The starting design is a 125-residue nanobody against dihydroneopterin aldolase, a folate biosynthesis enzyme, from unclassified Betaproteobacteria. All structures and binding effects here are computed, not measured. Numbering is sequential along each chain rather than following an antibody scheme.

Target: MSLLTTKEFTDCRCIFFDELELSARIGVHPEEQNRTQKILVWLKLYLPQKNASSPSDNIKHVLDYDNVRAGITAIVSERHFYLQETLIDKIAAFCIELRNIKAVEVKIAKVEAYENCKAVGIEVIKWK

Starting design: QVQLVESGGGSVQAGGSLRLSCAASGQTFRIKQTGWFRQAPGKEREGVAALLGGGILTYYADSVKGRFTVSLDNAKNTVYLQMNSLKPEDTALYYCAAASEIDLHWDYPDYYDYWGQGTQVTVSA

Folding the sequences together gives this model.
């Protein structure tokens, strides 16, 4: 269920990334060292509608999600992260500091951790 | 509030290098983004480089890519602009700017809350 269905967010728009596939150096197990593995990222950015649209159809007035994607990619690629908790906290902090963002939801998951499990991961919500 | 002081400007021959510094003071914890802008006589102020989120993202104008590098020294609250392979068209008054939020339209002066007074860079042929 989206935050858009709550009273606090009725005047908001959500920009989202669904299953952003990235290569990460992540994990504490020996077989995870010195290699990358696939992770998936879900991101929801909540903005007030008055700040999220362009009445003149001008890209300069709206959030540039190409560069949000670039920021997430840069964070994931920065170094080896032992814990998914550390990685998701850095992603959330970057996103919540974006101009006009009211809230952010981030979920990340390892998809190669278990043969009998599609994914194991963490989801967080941060408020400005 | 936040105060910004640029230094390191000067005169250099084409092909030379200069390193600009932007020292921040005051409530520096507010700074989430730093940008370098420049303005040549008779031209509009233009974005040169920016450092977002403490270095998570760096951006450069196409005219300076590969020649200029922006960096941050957190211990000194100082942002640097290393300018290599300088050209006469790089001659301008260079400004440091800072913002309290991250805006991915990094080269829009209107999104920066704090500005230095500028430092002159002059590149002779």
């Amino acid at each position: 269920m989206s935050l858009l269905t709550t009273k606090e967010f009725t005047d908001c728009r959500c920009i989202f990334f669904d299953e952003l596939e990235l290569s990460a150096r992540i994990g504490v197990h020996p077989e995870e060292q010195n290699r990358t593995q696939k992770i998936l990222v879900w991101l929801k950015l909540y903005l007030p509608q008055k700040n999220a649209s362009s009445p003149s159809d001008n890209i300069k007035h709206v959030l540039d999600y190409d560069n949000v994607r670039a920021g997430i990619t840069a964070i994931v690629s920065e170094r080896h992260f032992y814990l998914q908790e550390t990685l998701i906290d850095k992603i959330a902090a970057f996103c919540i500091e974006l101009r006009n963002i009211k809230a952010v939801e981030v979920k990340i998951a390892k998809v190669e951790a278990y043969e009998n499990c599609k994914a194991v991961g963490i989801e967080v919500i941060k408020w400005k | 509030q936040v105060q910004l002081v640029e230094s390191g400007g000067g005169s250099v021959q084409a092909g030379g290098s200069l390193r600009l510094s932007c020292a921040a003071s005051g409530q520096t914890f507010r700074i989430k983004q730093t940008g370098w802008f420049r303005q040549a006589p008779g031209k509009e102020r233009e974005g040169v480089a920016a450092l977002l989120g403490g270095g998570i993202l760096t951006y450069y104008a196409d005219s300076v890519k590969g020649r200029f590098t922006v960096s941050l020294d957190n211990a000194k609250n100082t942002v640097y602009l290393q300018m290599n392979s300088l050209k006469p068209e790089d001659t301008a008054l260079y400004y440091c700017a800072a913002a309290s939020e991250i805006d991915l339209h990094w080269d829009y002066p209107d999104y920066y809350d704090y500005w230095g007074q500028g430092t002159q860079v002059t590149v002779s042929a």

The binder's CDR2 lies against the target's helices: Ile56 and Leu57 cover Ala70, Gly71, Ile75 and Phe94, while Tyr59 hydrogen-bonds to Asn67. From CDR3, Ile102 and Leu104 rest on a patch that includes the target's Val68, Phe94 and Leu98. Glu101 and Asp103 form salt bridges with the target's Arg99, and His105, Tyr108 and Tyr111 gather around its Lys60. In CDR1, Lys32 pairs with the target's Glu97.

Each variant edits the binder and is compared with the baseline, the best design so far.

## Position 110

The edit is glutamate in place of Asp110, a CDR3 residue with no steady target contact. It has no predicted effect on binding, and the baseline stays. Glutamate keeps the charge and, though longer, also finds no lasting partner.

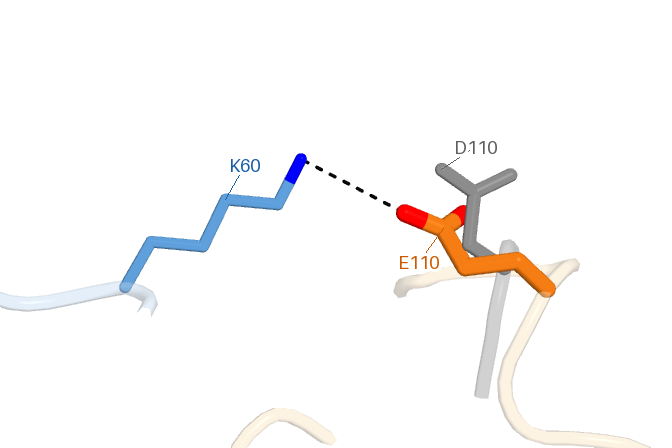
Glutamate (orange) in place of Asp110 (gray), with the target's Lys60 (blue). Here and below, any dashes link polar atoms that lie close in one sampled model; only those that persist from model to model count as bonds in the text.

## Position 108

Glutamate goes in place of CDR3's Tyr108, which lies against the target's Lys60. This leaves predicted binding unchanged and is not kept. Glu108 forms a salt bridge with that lysine, which seems an even trade for the ring's packing.

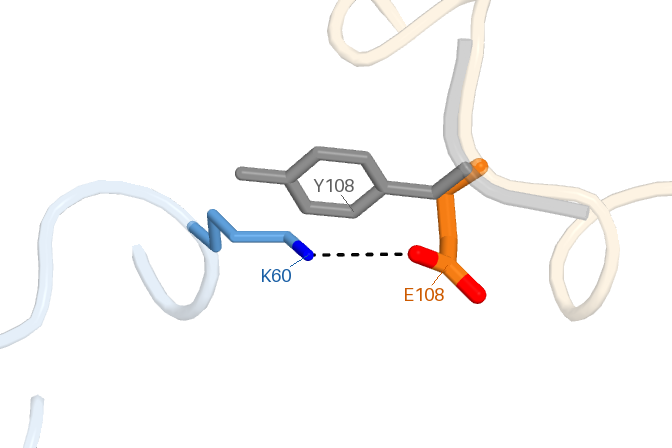
Glutamate in place of Tyr108, with the target's Lys60.

## Positions 57 and 108

This variant has serine in place of Leu57, which covers the target's Ala70, Gly71 and Phe94, and threonine in place of Tyr108, beside the target's Lys60. It is predicted to perform worse than the baseline and is dropped. No reliable bound arrangement emerges, so new contacts cannot be read. Losing nonpolar cover at 57 is a plausible cause, but either edit could be responsible.

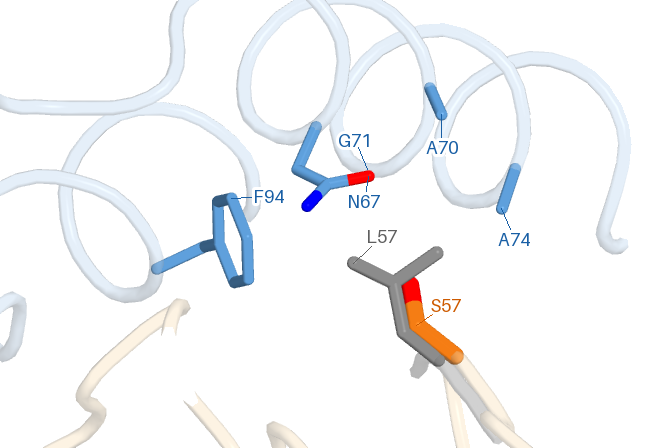
Serine in place of Leu57, with the target's Ala70, Gly71 and Phe94.

## Position 57

With isoleucine in place of Leu57, the CDR2 residue over the target's Ala70, Gly71 and Phe94, binding is expected to strengthen. This becomes the baseline. Ile57 trades Ala70 for Ile75, and the binder's Leu52 reaches Phe94. The binder's Ile56 shifts from Ile75 to Glu78, and its Lys32 loses the salt bridge to Glu97. Branching nearer the backbone may seat CDR2 better in this setting.

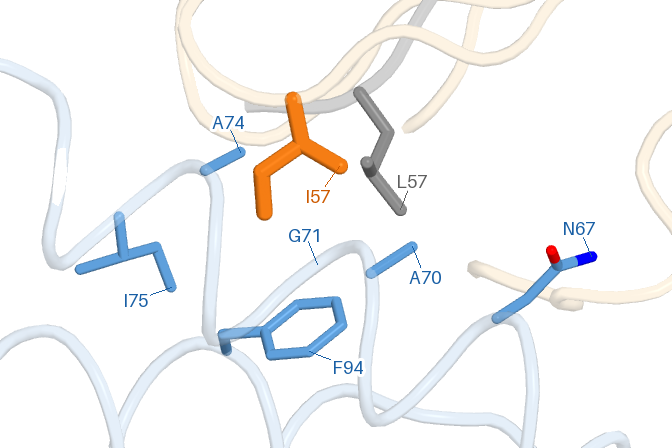
Isoleucine in place of Leu57, with the target's Ala70, Gly71, Ile75 and Phe94.

## Position 103

Tryptophan goes in place of Asp103, a CDR3 salt-bridge partner of the target's Arg99. The result is a weaker predicted binder, which is set aside. Trp103 leans on the arginine, while the binder's Tyr111 stops packing there. A neutral ring probably cannot make up for the lost charge pair.

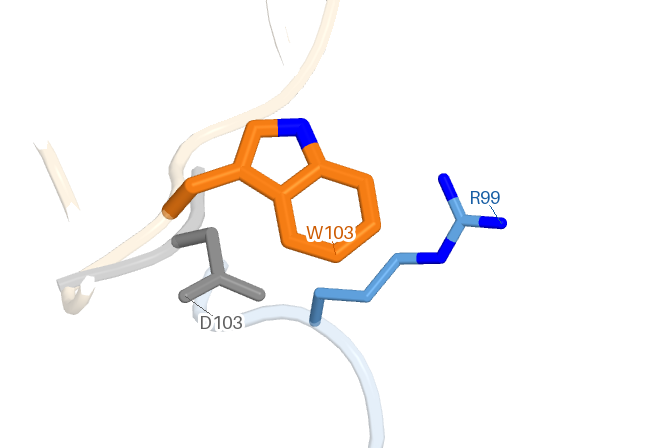
Tryptophan in place of Asp103, with the target's Arg99.

## Position 111

The edit is isoleucine in place of CDR3's Tyr111, which in this baseline packs and hydrogen-bonds with the target's Arg99. The modelled complex is tighter, and the edit is carried forward. Ile111 makes only a backbone hydrogen bond to Arg99, so the contacts do not explain the gain.

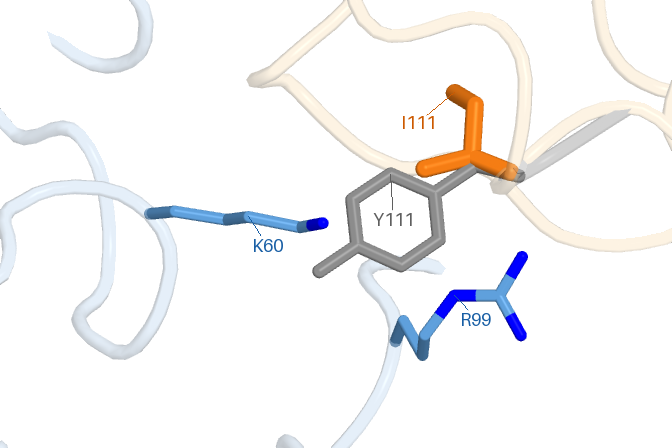
Isoleucine in place of Tyr111, with the target's Lys60 and Arg99.

## Position 102

Aspartate goes in place of CDR3's Ile102, which rests on the target's Glu97 and Leu98 and bonds backbone to backbone with Arg99. The prediction is unfavorable, so isoleucine stays. The backbone bond survives, but the packing goes and Asp102 sits close to Glu97. Repulsion between the two acids likely adds to the cost of losing nonpolar contact.

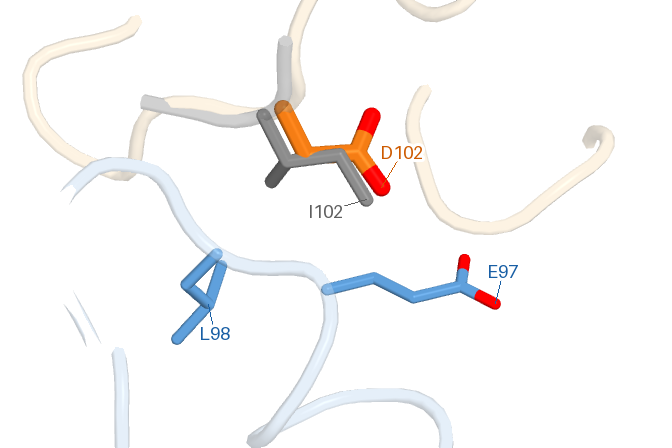
Aspartate in place of Ile102, with the target's Glu97 and Leu98.

## Position 111 again

This variant has arginine in place of Ile111, whose backbone bonds to the target's Arg99. Computed binding is essentially unchanged, and isoleucine remains. Arg111 instead lies along the target's Lys60 and hydrogen-bonds to its backbone. Since such different side chains do equally well, shedding the tyrosine may matter more than what replaces it.

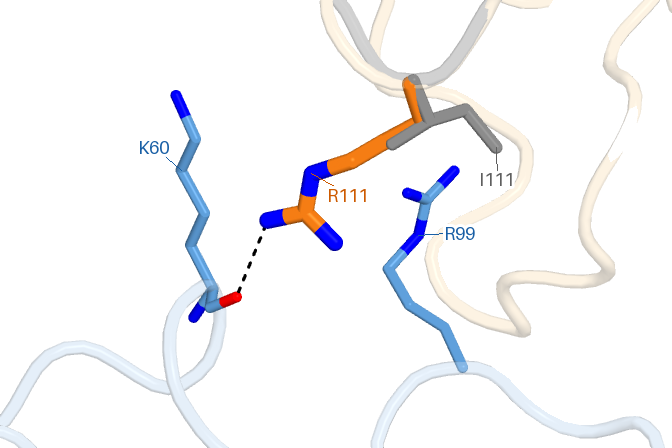
Arginine in place of Ile111, with the target's Lys60 and Arg99.

## Position 104

Phenylalanine goes in place of CDR3's Leu104, which touches the target's Asn67, Val68, Phe94 and Leu98. The variant is predicted to outperform the baseline and replaces it. Phe104 keeps those neighbors and adds Leu63, though a backbone hydrogen bond to Asn67 is lost. The binder's Lys32 regains Glu97, and CDR2 contacts shift. The larger ring probably fills this mostly nonpolar pocket more completely.

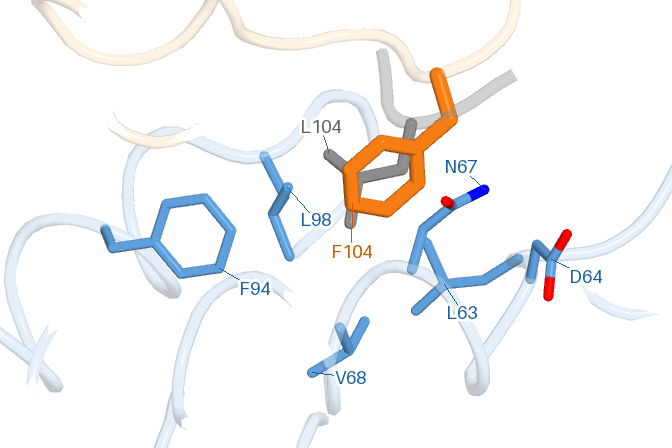
Phenylalanine in place of Leu104, with the target's Leu63, Val68, Phe94 and Leu98.

## Position 59

The edit is tryptophan in place of CDR2's Tyr59, which hydrogen-bonds to the target's Asn67. Binding should weaken according to the prediction, so tyrosine stays. Trp59 makes no lasting contact, and the binder's Ile56 comes off the target's Gly71. The bulkier ring may disturb how CDR2 sits.

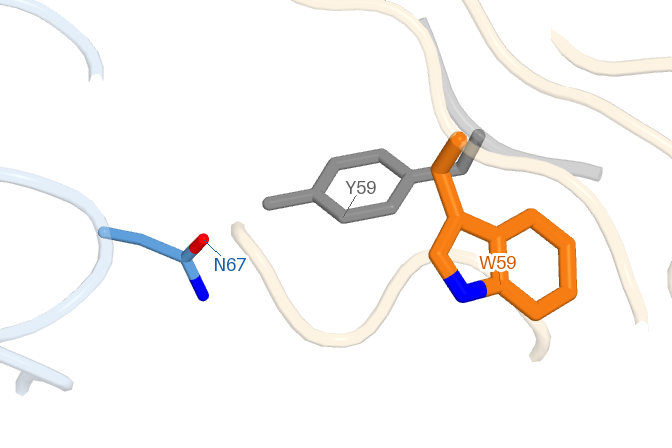
Tryptophan in place of Tyr59, with the target's Asn67.

## Position 105

Glycine goes in place of CDR3's His105, which rests against the target's Lys60 and hydrogen-bonds to its backbone. The binder is predicted to be neither tighter nor weaker, and the baseline holds. Gly105 retains neither contact, which suggests that they contribute little.

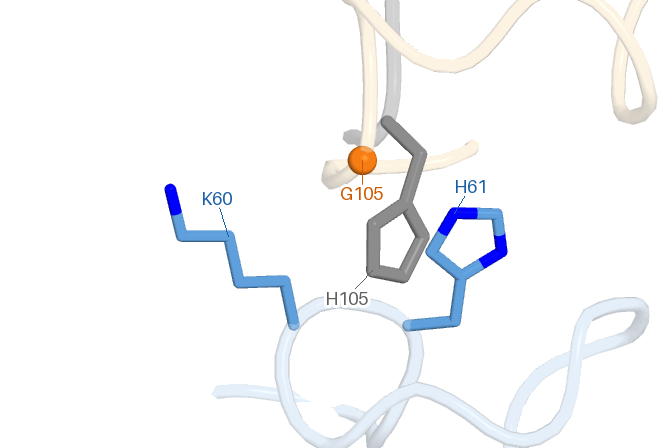
Glycine in place of His105, with the target's Lys60 and His61.

## Positions 104 and 108

This variant has tyrosine in place of the pocket-filling Phe104 and isoleucine in place of Tyr108, which now only grazes the target's Lys60. The modelled complex is weaker, and neither edit is kept. Tyr104 hydrogen-bonds to the backbone of the target's Asn67 but loses Phe94, while Ile108 has no steady partner. A hydroxyl may suit the nonpolar pocket poorly, though the two effects cannot be separated.

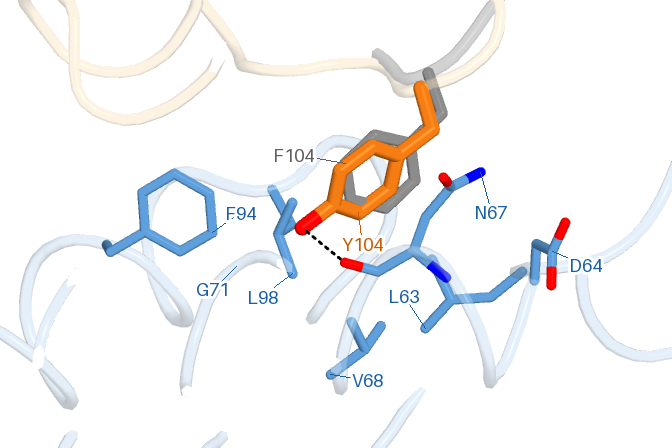
Tyrosine in place of Phe104, with the target's Leu63, Asn67, Val68, Phe94 and Leu98.

## Position 59 again

Glutamine goes in place of Tyr59, the hydrogen-bond partner of the target's Asn67. No appreciable effect is predicted, and tyrosine remains. Gln59 only brushes Asn67, so the bond appears dispensable. Tryptophan's penalty therefore more likely comes from its bulk.

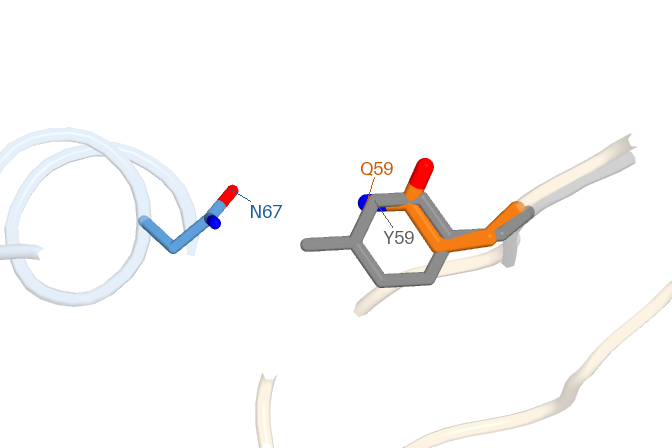
Glutamine in place of Tyr59, with the target's Asn67.

## Positions 57 and 100

The edits are leucine in place of Ile57, now touching the target's Gly71 and Phe94, and lysine in place of CDR3's Ser100, which has no steady contact. Together they strengthen predicted binding, and both join the baseline. Leu57 recovers the target's Ala70, while the binder's Lys100 finds no lasting partner. Isoleucine did better than leucine earlier, so either the preference has shifted with the surrounding edits or lysine helps indirectly. Neither edit can be credited alone.

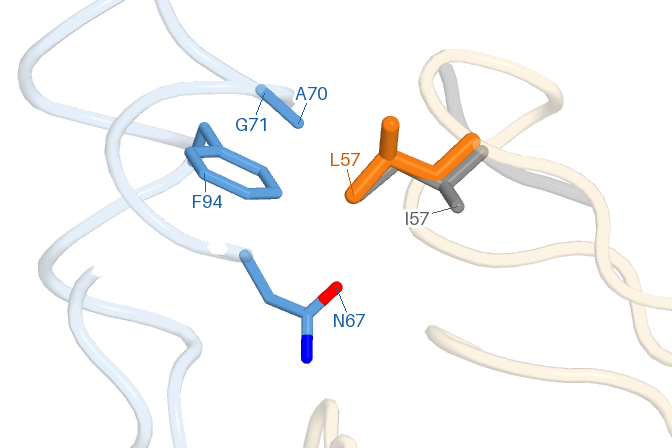
Leucine in place of Ile57, with the target's Ala70, Gly71 and Phe94.

## Position 103 again

Glycine goes in place of Asp103, the acid paired with the target's Arg99. This variant is predicted to fall behind the baseline and is dropped. Gly103 hardly reaches the arginine, and the binder's Glu101 loses its own salt bridge to it. With both a large and a tiny replacement doing worse, the negative charge is probably what counts.

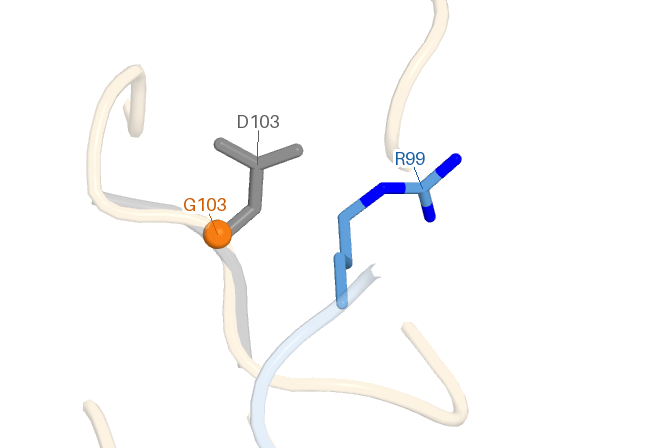
Glycine in place of Asp103, with the target's Arg99.

## Positions 101 and 108

This variant has threonine in place of CDR3's Glu101, which forms salt bridges with the target's Arg99 and Lys128, and leucine in place of Tyr108, which lies against Lys60. Binding is expected to weaken, and the baseline stands. Thr101 packs and hydrogen-bonds with Arg99 but forms neither salt bridge, and Leu108 loses Lys60. The missing charge is a likely cause, although the leucine may contribute.

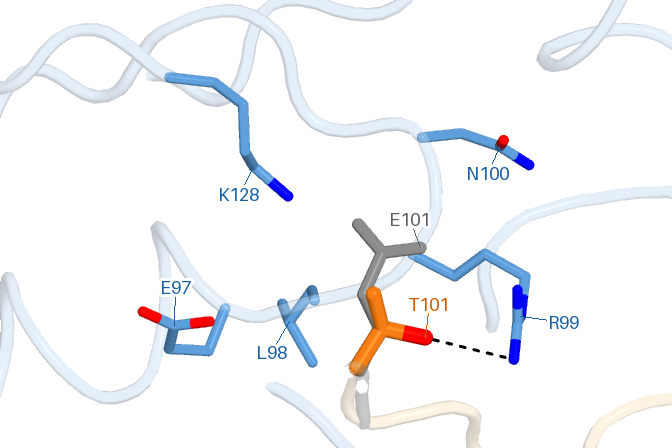
Threonine in place of Glu101, with the target's Arg99 and Lys128.

## Final design

The best design differs from the start by lysine in place of Ser100, phenylalanine in place of Leu104 and isoleucine in place of Tyr111, with position 57 back at leucine. It is predicted to bind far better than the start, with a confidently modelled interface.

Final sequence: QVQLVESGGGSVQAGGSLRLSCAASGQTFRIKQTGWFRQAPGKEREGVAALLGGGILTYYADSVKGRFTVSLDNAKNTVYLQMNSLKPEDTALYYCAAAKEIDFHWDYPDIYDYWGQGTQVTVSA

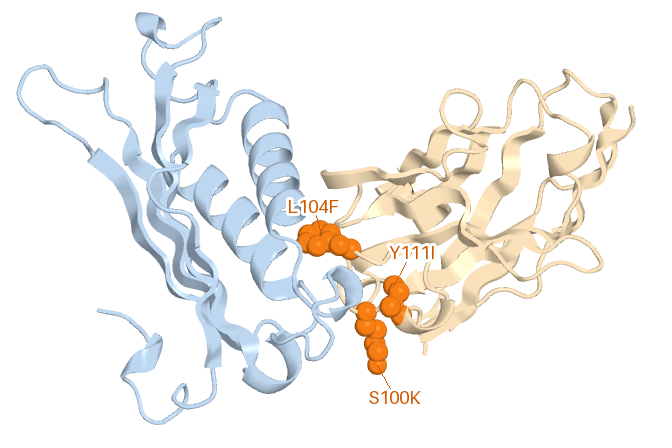
The whole final complex, with the target in pale blue, the binder in pale orange and side chains that differ from the start as orange spheres.

## What the target wants

The predictions favor a nonpolar core flanked by paired charges. On the binder, that means phenylalanine at 104 for the pocket around the target's Leu63, Val68, Phe94 and Leu98, isoleucine at 102 beside it, and leucine or isoleucine at 57 over the target's Gly71 and Phe94. The target's Arg99 is best met by aspartate at 103 and probably glutamate at 101.

At binder position 111, isoleucine is favored over tyrosine, and arginine does about as well. Contacts with the target's Lys60 look negotiable, since glycine at 105 and glutamate at 108 are each tolerated.

The predictions argue against an acid at 102 next to the target's Glu97, losing the charge at 103, and tryptophan at 59. Serine at 57, tyrosine at 104, threonine at 101, and threonine, isoleucine or leucine at 108 are also suspect, but each does worse only as part of a pair of edits.